Side-chain choices in an antibody Fv against a DUF2750 protein

The target is a DUF2750 domain-containing protein from Aeromonadaceae: MTDHTELHIPEKFITEVKDSGVLWGLQVEDEWVVCDSSDDDAVDVMPLWSSERAAKLLCCDEWKDYEPAAIPLDEFYDEWVNELHADGVLIGVEWDETLSGAEVEVMDFARALSHFE

The starting Fv, numbered sequentially along each chain: VH: QVQLVQSGAEVKKPGASVKVSCKGSGYNFKYYAIHWVRQAPGQRLEWIGEIEFYNGKTKYNQKFKGRVTLTVDISASTAYMELSSLRSEDTAVYYCARLFRLFGNVLSDIWGQGTLVTVSS VL: DVVMTQSPLSLPVTPGEPASISCRSSQSLLRSNGKDALNWYLQKPGQSPQLLIYGASNRFSGVPDRFSGSGSGTDFTLKISRVEAEDVGVYYCMQLFQRPWTFGQGTKVEIK

The two are predicted to dock like this:
């Protein structure tokens, strides 16, 4: 098993997601939270969390009208990865209230989740 | 293997209520949403409303305001649509369908087989 | 409510020939993320609707590549490059931009 993403994706995050079988984003109506990459304003980042509670902590200030929304892992592998990859969207991993954390390529993110067994 | 199975056909009189069930199998029902659509004979499809399973949050087409109630039973993997104060124009096939909320798109991939509700005196 | 208008409403085709269905919305379906909130469904005789195209142009998994969607904003097109016998049924466009979500009248495709 290659561990290329260990430095960017906390082992606890991976364990929690595999145990629950879901990822969490922030959603209002049919729109998901997306931010500019800290490295490149032209690149979008979609922040995802390992739990509803972790995501809920970010539902404040500019995101106060958003709610945590679940993304089942099967759906993520089957549909989300292709859509995010085609759009060039990075994954923000387990960001805290300062809106800081890892930004990883969706293909690397998916590989880390599927291989961490 | 992933499927939605609806309850059987119903015949009702005007003024009555009907409750249609929609049981999911082959997937983790809790983290998906269901929406309901109907089709009267010879008419286009008509959206009734939706319910998010995890939080029970609903949205309704205002055309049915006050007459439709969507609910879920997580332990039974079942969604319900109840339509009250039935009228003859409510005669239709009622469908449930699973909602897929992707990054940039919303779609309905799995549909129940439909439930014919006939309202006649 | 967003009004969806399809044309033609009836489309007899010869097997092997192309078919084209138009869908027009009373307002733009283009979201701020650059994607159009428009889906295409096929309802075969006696069956539930089945998803063909989502987001105006994305073919759903398992849908044959003879089906394609195009267009943006208010004007959309579904094309079938070579109609087959199993393609008969009623085709609906559906907008998912604004609730209540609404459908077109349907286009009945049948073999002539």
């Amino acid at each position: 098993m290659t561990d290329h993403t260990e430095l960017h994706i906390p082992e606890k995050f991976i364990t929690e997601v595999k145990d629950s079988g879901v990822l969490w984003g922030l959603q209002v109506e049919d729109e998901w939270v997306v931010c500019d990459s800290s490295d490149d304003d032209a690149v979008d980042v979609m922040p995802l969390w390992s739990s509803e509670r972790a995501a809920k902590l970010l539902c404040c200030d500019e995101w106060k009208d958003y709610e945590p929304a679940a993304i089942p892992l099967d759906e993520f592998y089957d549909e989300w990865v292709n859509e995010l990859h085609a759009d060039g969207v990075l994954i923000g991993v387990e960001w805290d209230e300062t809106l800081s954390g890892a930004e990883v390529e969706v293909m690397d993110f998916a590989r880390a989740l599927s291989h961490f067994e | 293997q992933v499927q939605l199975v609806q309850s059987g056909a119903e015949v009702k009189k005007p003024g009555a209520s009907v409750k249609v069930s929609c049981k999911g199998s082959g997937y983790n029902f809790k983290y998906y949403a269901i929406h309901w659509v109907r089709q009267a004979p010879g008419q286009r499809l008509e959206w009734i409303g939706e319910i998010e399973f995890y939080n029970g949050k609903t949205k309704y087409n205002q055309k049915f305001k006050g007459r439709v109630t969507l609910t879920v039973d997580i332990s039974a993997s079942t969604a319900y649509m109840e339509l009250s104060s039935l009228r003859s124009e409510d005669t239709a096939v009622y469908y449930c369908a699973r909602l897929f909320r992707l990054f940039g798109n919303v779609l309905s991939d799995i549909w129940g087989q439909g439930t014919l509700v006939t309202v006649s005196s | 409510d967003v009004v969806m208008t399809q044309s033609p409403l009836s489309l007899p085709v010869t097997p092997g020939e192309p078919a084209s269905i138009s869908c027009r919305s009373s307002q733009s379906l283009l979201r701020s993320n650059g994607k159009d909130a428009l889906n295409w469904y096929l309802q075969k005789p006696g069956q539930s609707p089945q998803l063909l195209i989502y987001g105006a142009s994305n073919r759903f998994s398992g849908v044959p590549d003879r089906f394609s969607g195009s267009g943006s904003g208010t004007d959309f097109t579904l094309k079938i490059s070579r109609v087959e016998a199993e393609d008969v049924g009623v085709y609906y466009c559906m907008q998912l931009f604004q609730r209540p979500w609404t459908f077109g009248q349907g286009t009945k495709v049948e073999i002539k």

All structures and binding outcomes here are computed predictions, and none comes from an assay.

1. Problem: Should we worry that VH Y31L with VH F103V might wreck binding? Solution: Yes, predicted binding is far worse than for the starting design, which remains our reference. VH Y31 in CDR-H1 rests against target V22, W24 and A70, while VH F103 in CDR-H3 sits among target V34, M46, W80, L84 and V89. The variant cannot be placed reliably. Smaller side chains probably underfill these hydrophobic patches, but we cannot divide the blame between the mutations.

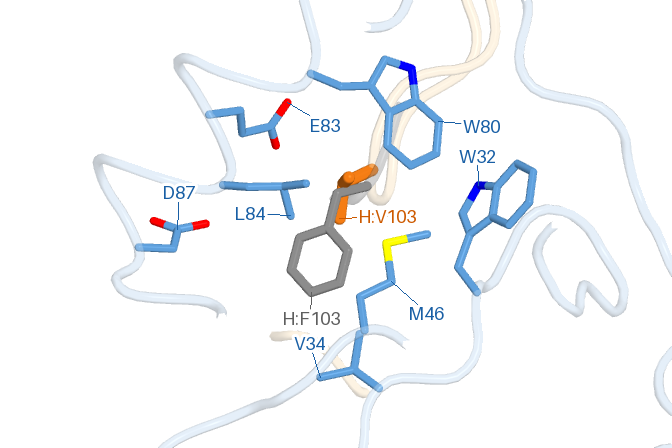
VH F103V, with the old side chain gray, the new one orange, and target residues including M46, W80 and L84 blue. Each close-up shows one of several predicted models, with close polar atoms joined by dashes; the discussion ignores those that don't recur across predictions.

2. Problem: Would VH F103K be worth keeping? Solution: No, predicted binding declines, and the reference stands. No dependable pose emerges, but replacing a phenyl ring with a charged amine plausibly suits the target's hydrophobic pocket poorly, even with acidic residues nearby.

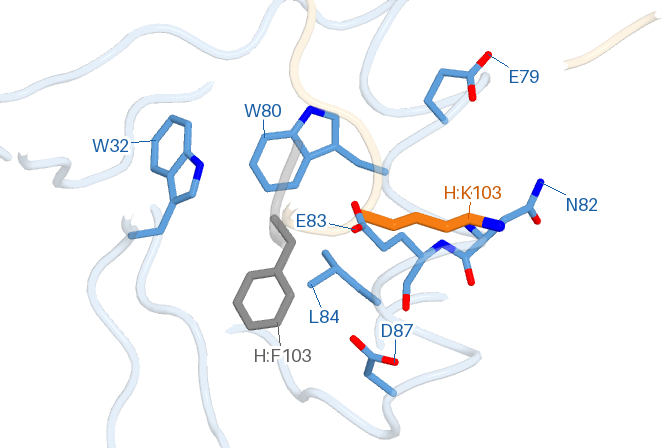
VH F103K laid onto the reference pose, with target W32, W80, E83 and L84.

3. Problem: Can you tell me whether VH G104Y improves affinity? Solution: Yes, predicted affinity improves greatly, and this variant becomes the reference. The CDR-H3 glycine offers only a backbone hydrogen bond to target E83. Tyrosine lies against the target's helical E83 and D87 and hydrogen-bonds to D87, which likely explains the gain. Elsewhere, VH Y32 gains a hydrogen bond to target E75, while VH N105 loses its bond to target E83 and VL K35 its salt bridge to target D87.

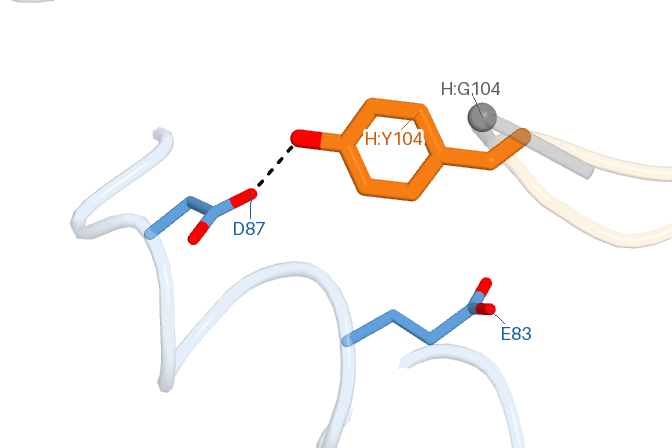
VH G104Y with target E83 and D87.

4. Problem: Does VH Y31M with VH Y54L compromise binding relative to the reference? Solution: Yes, in the prediction it does so severely, and neither mutation is kept. Both tyrosines lean on target W24, and VH Y54 in CDR-H2 also meets target E52. The variant has no trustworthy pose, so we can only infer that flat rings cover this surface better than aliphatic chains.

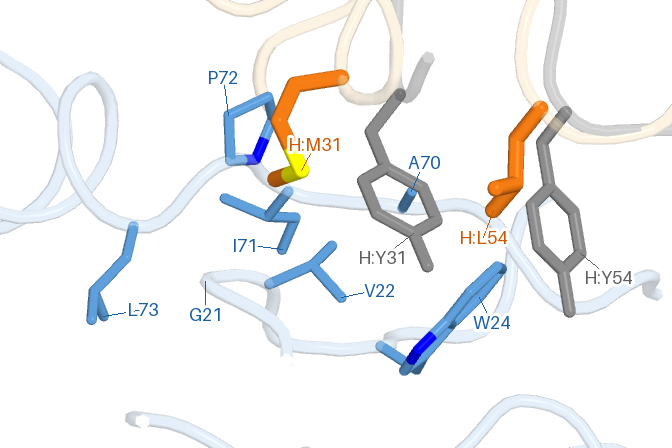
VH Y31M and Y54L laid onto the reference pose, with target V22, W24 and A70.

5. Problem: Is VL S32P affinity-enhancing, affinity-reducing or affinity-neutral? Solution: It is predicted to be neutral, so serine stays. This CDR-L1 position trades a hydrogen bond to target E31 for packing against the same loop residue, and VH Y104 gains a backbone hydrogen bond to target E83. The changes may roughly cancel.

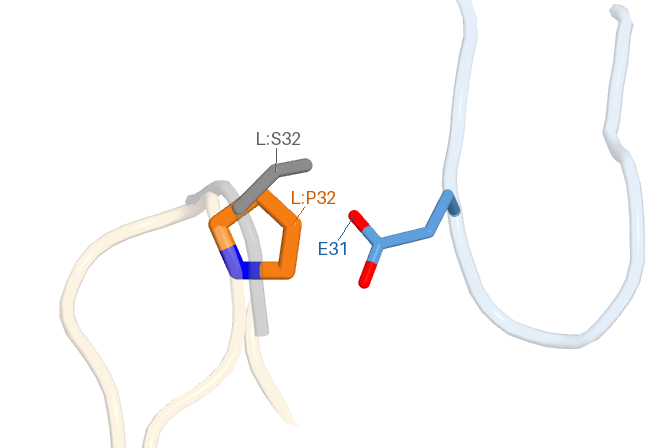
VL S32P with target E31.

6. Problem: Tighter or looser binding after VH Y31R with VH F103Y? Solution: Much looser, as modelled, and the reference is unchanged. The variant finds no convincing pose. Arginine brings charge to the patch around target W24, and tyrosine adds a hydroxyl to the pocket around target W80. Either could be unwelcome among nonpolar neighbours, but the pair does not tell us which.

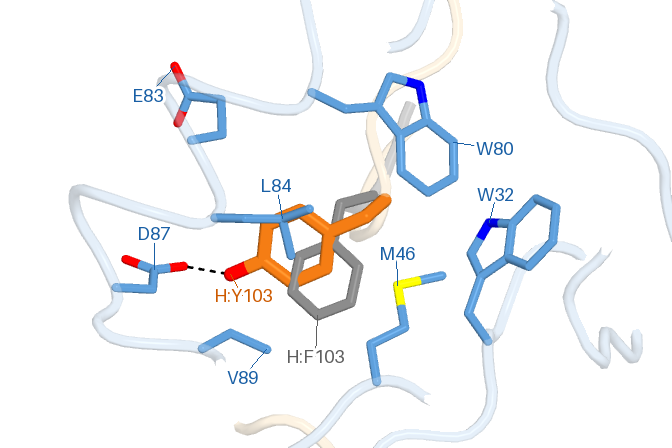
VH F103Y with target W32, M46, W80 and L84.

7. Problem: Is there reason to fear that VH L102G might ruin binding? Solution: No, predicted binding is about the same, and the reference keeps leucine. Leucine rests on target E79 and makes a backbone hydrogen bond to target W32, whereas glycine only grazes that area. VH Y32 and V106 also lose contacts, but new ones may compensate: VH F100 meets target D78, and VH R101 and Y104 form backbone hydrogen bonds to target E75 and E83, respectively.

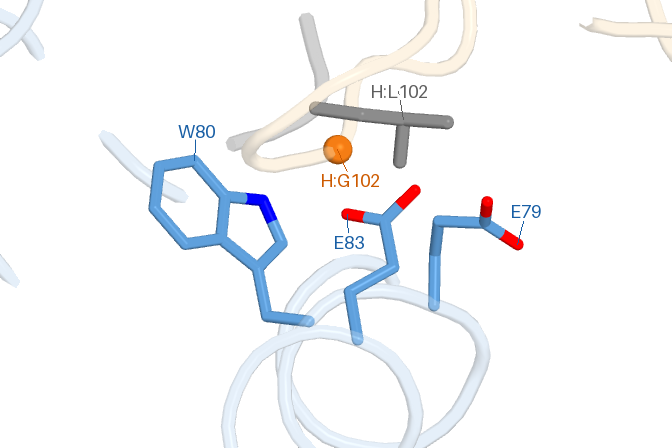
VH L102G with target E79, W80 and E83.

8. Problem: If we adopt VH S108L, does it earn its place? Solution: Yes, predicted binding improves, and this becomes the reference. Neither serine nor leucine at this CDR-H3 position makes lasting contact with the target, so the contacts do not explain the gain. Leucine might help support the loop's shape.

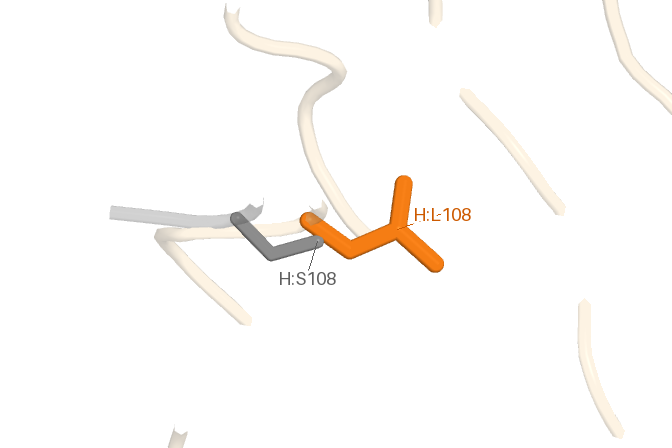
VH S108L, with no target residue close enough to draw.

9. Problem: Would you say that VH F103M improves affinity? Solution: No, computed affinity drops, and phenylalanine stays. Methionine still reaches target M46, W80 and L84, but loses target V34 and V89 and the backbone hydrogen bond to target E83. A new hydrogen bond from VL R31 to the backbone of target E29 apparently cannot make up for a less completely filled pocket.

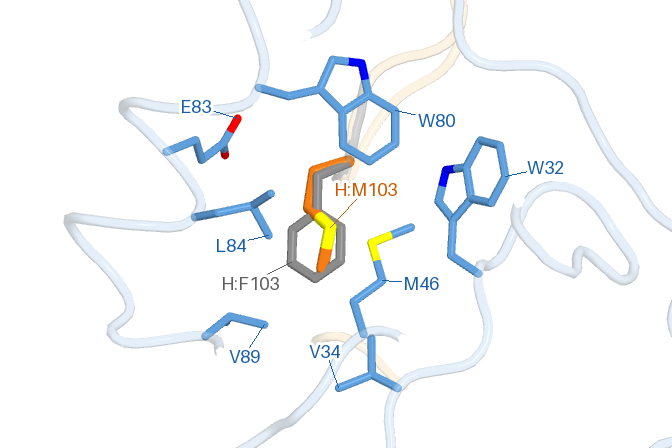
VH F103M with target V34, M46, W80, L84 and V89.

10. Problem: Does VL Q98K set binding back? Solution: No, it roughly matches the reference in predicted binding and is not carried forward. Neither residue at this CDR-L3 position engages the target steadily, and VL R31 loses its salt bridge to target D30. Extra positive charge seems to offer little without a partner, even against an acidic target.

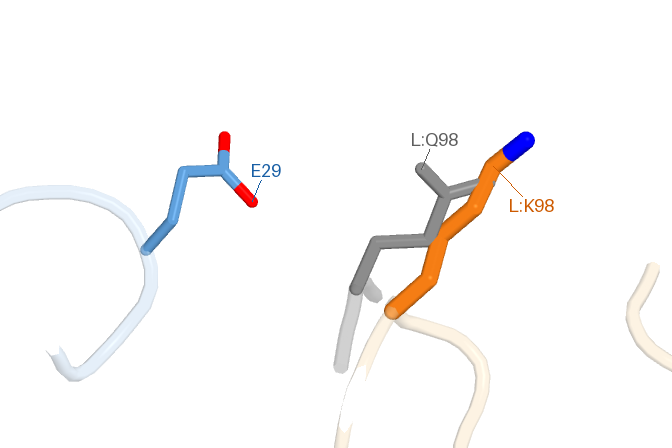
VL Q98K with target E29.

11. Problem: How would you classify VH R101Y with VH Y104H: enhancing, reducing or neutral? Solution: Strongly reducing for predicted affinity, so both are set aside. In the reference, VH R101 lies against target W32 and makes a backbone hydrogen bond to target W80, while VH Y104 touches and hydrogen-bonds to target D87. The variant's placement is uncertain. The shorter histidine may miss that aspartate, though losing the arginine could matter as much.

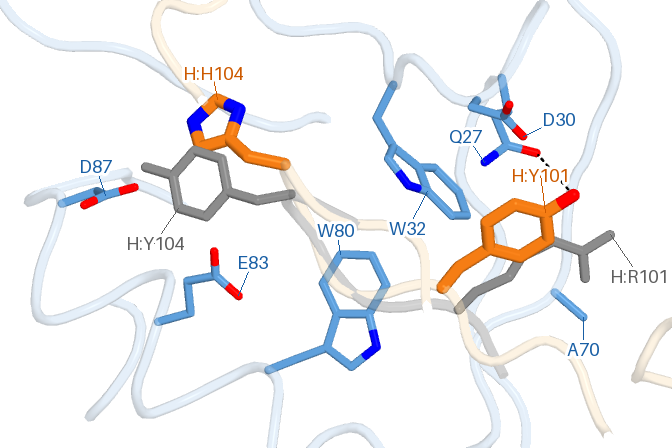
VH R101Y and Y104H with target D30, W32, W80, E83 and D87.

12. Problem: Does VH F103I tighten or loosen binding? Solution: It loosens predicted binding greatly, and the reference stands. Isoleucine retains target V34, M46, W80 and L84, but loses target V89 and touches target E83 without the backbone hydrogen bond. Those differences hardly explain so large a drop. Branching next to the backbone may fit this site poorly, so hydrophobicity alone appears insufficient.

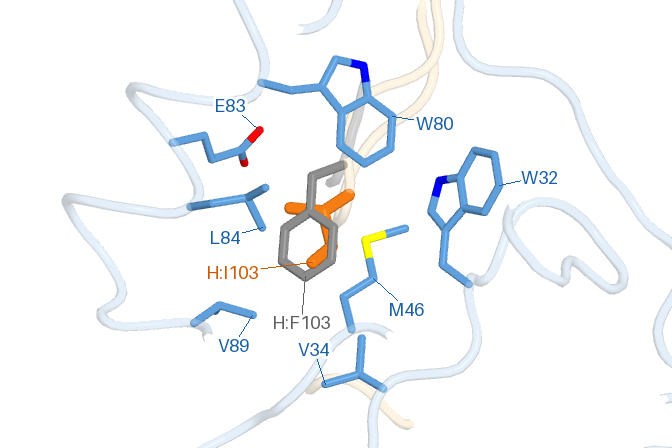
VH F103I with target V34, M46, W80, E83, L84 and V89.

13. Problem: Should we be concerned that VH F53P with VH F100K might spoil binding? Solution: No, binding is expected to improve, and both mutations enter the reference. VH F100 sets a nonpolar ring against target E75 and E79, whereas lysine forms salt bridges with both, although VH F103 loses its backbone hydrogen bond to target E83. Charge pairing is a plausible explanation. VH position 53 has no persistent target contact before or after, but proline could contribute by shaping CDR-H2, so the credit belongs to the pair.

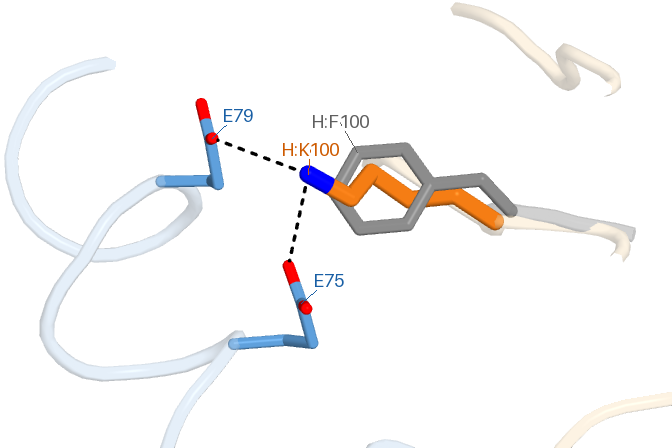
VH F100K with target E75 and E79.

14. Problem: Would VH Y54V with VH N105P be worth adopting? Solution: No, predicted binding declines sharply, and neither is kept. Valine gives up the tyrosine's contacts with target W24 and E52. VH N105 only brushes target E83, while proline brushes target E31 instead, and the Fv sits in a different pose. Lost aromatic packing, a constrained CDR-H3 backbone or both could be responsible.

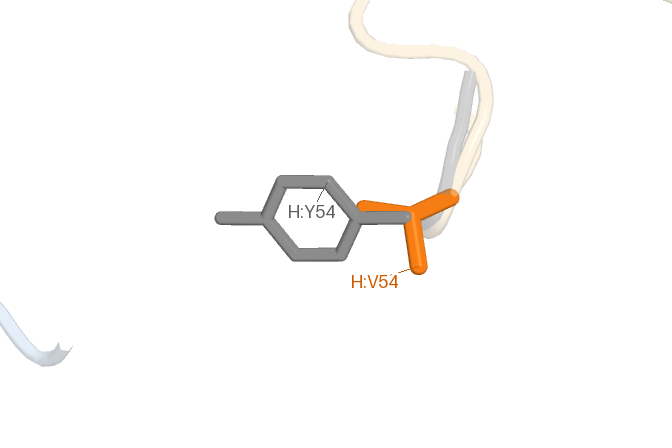
VH Y54V with the reference laid onto the variant's pose and no target residue close enough to draw.

The best design overall is variant 13, which carries VH F53P, F100K, G104Y and S108L. Its interface is modelled with confidence, and its predicted binding is far better than that of the start.

Its sequence: VH: QVQLVQSGAEVKKPGASVKVSCKGSGYNFKYYAIHWVRQAPGQRLEWIGEIEPYNGKTKYNQKFKGRVTLTVDISASTAYMELSSLRSEDTAVYYCARLKRLFYNVLLDIWGQGTLVTVSS VL: DVVMTQSPLSLPVTPGEPASISCRSSQSLLRSNGKDALNWYLQKPGQSPQLLIYGASNRFSGVPDRFSGSGSGTDFTLKISRVEAEDVGVYYCMQLFQRPWTFGQGTKVEIK

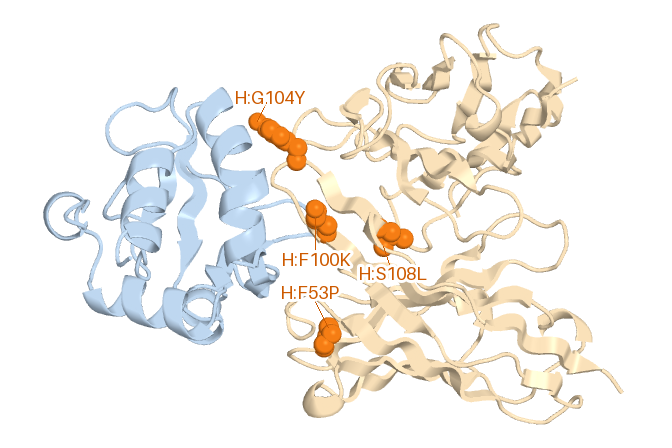
The final complex, with the target pale blue, the binder pale orange and the side chains that differ from the start as orange spheres.

What, then, does this target want from a binder? The predictions favor a CDR-H3 that fills the hydrophobic pocket and pairs with the acids beside it. That means phenylalanine at VH 103, among target W32, V34, M46, W80, L84 and V89, and tyrosine at VH 104, against target E83 and D87. They also favor lysine at VH 100, facing target E75 and E79 and tested only alongside VH P53, and leucine at VH 108, away from direct contact.

Around that core, VH Y31 and Y54 cover target W24, and VH R101 lies against target W32. All three appear worth preserving, though the evidence comes from paired mutations. VH Y32 hydrogen-bonds to target E75, while VH K57 and VL R99 form salt bridges with target E67 and D30, respectively. VH 102, VL 32 and VL 98 each tolerate the one mutation tried. The predictions argue against charged or aliphatic replacements at VH 103, and against stripping the aromatic rings from around target W24.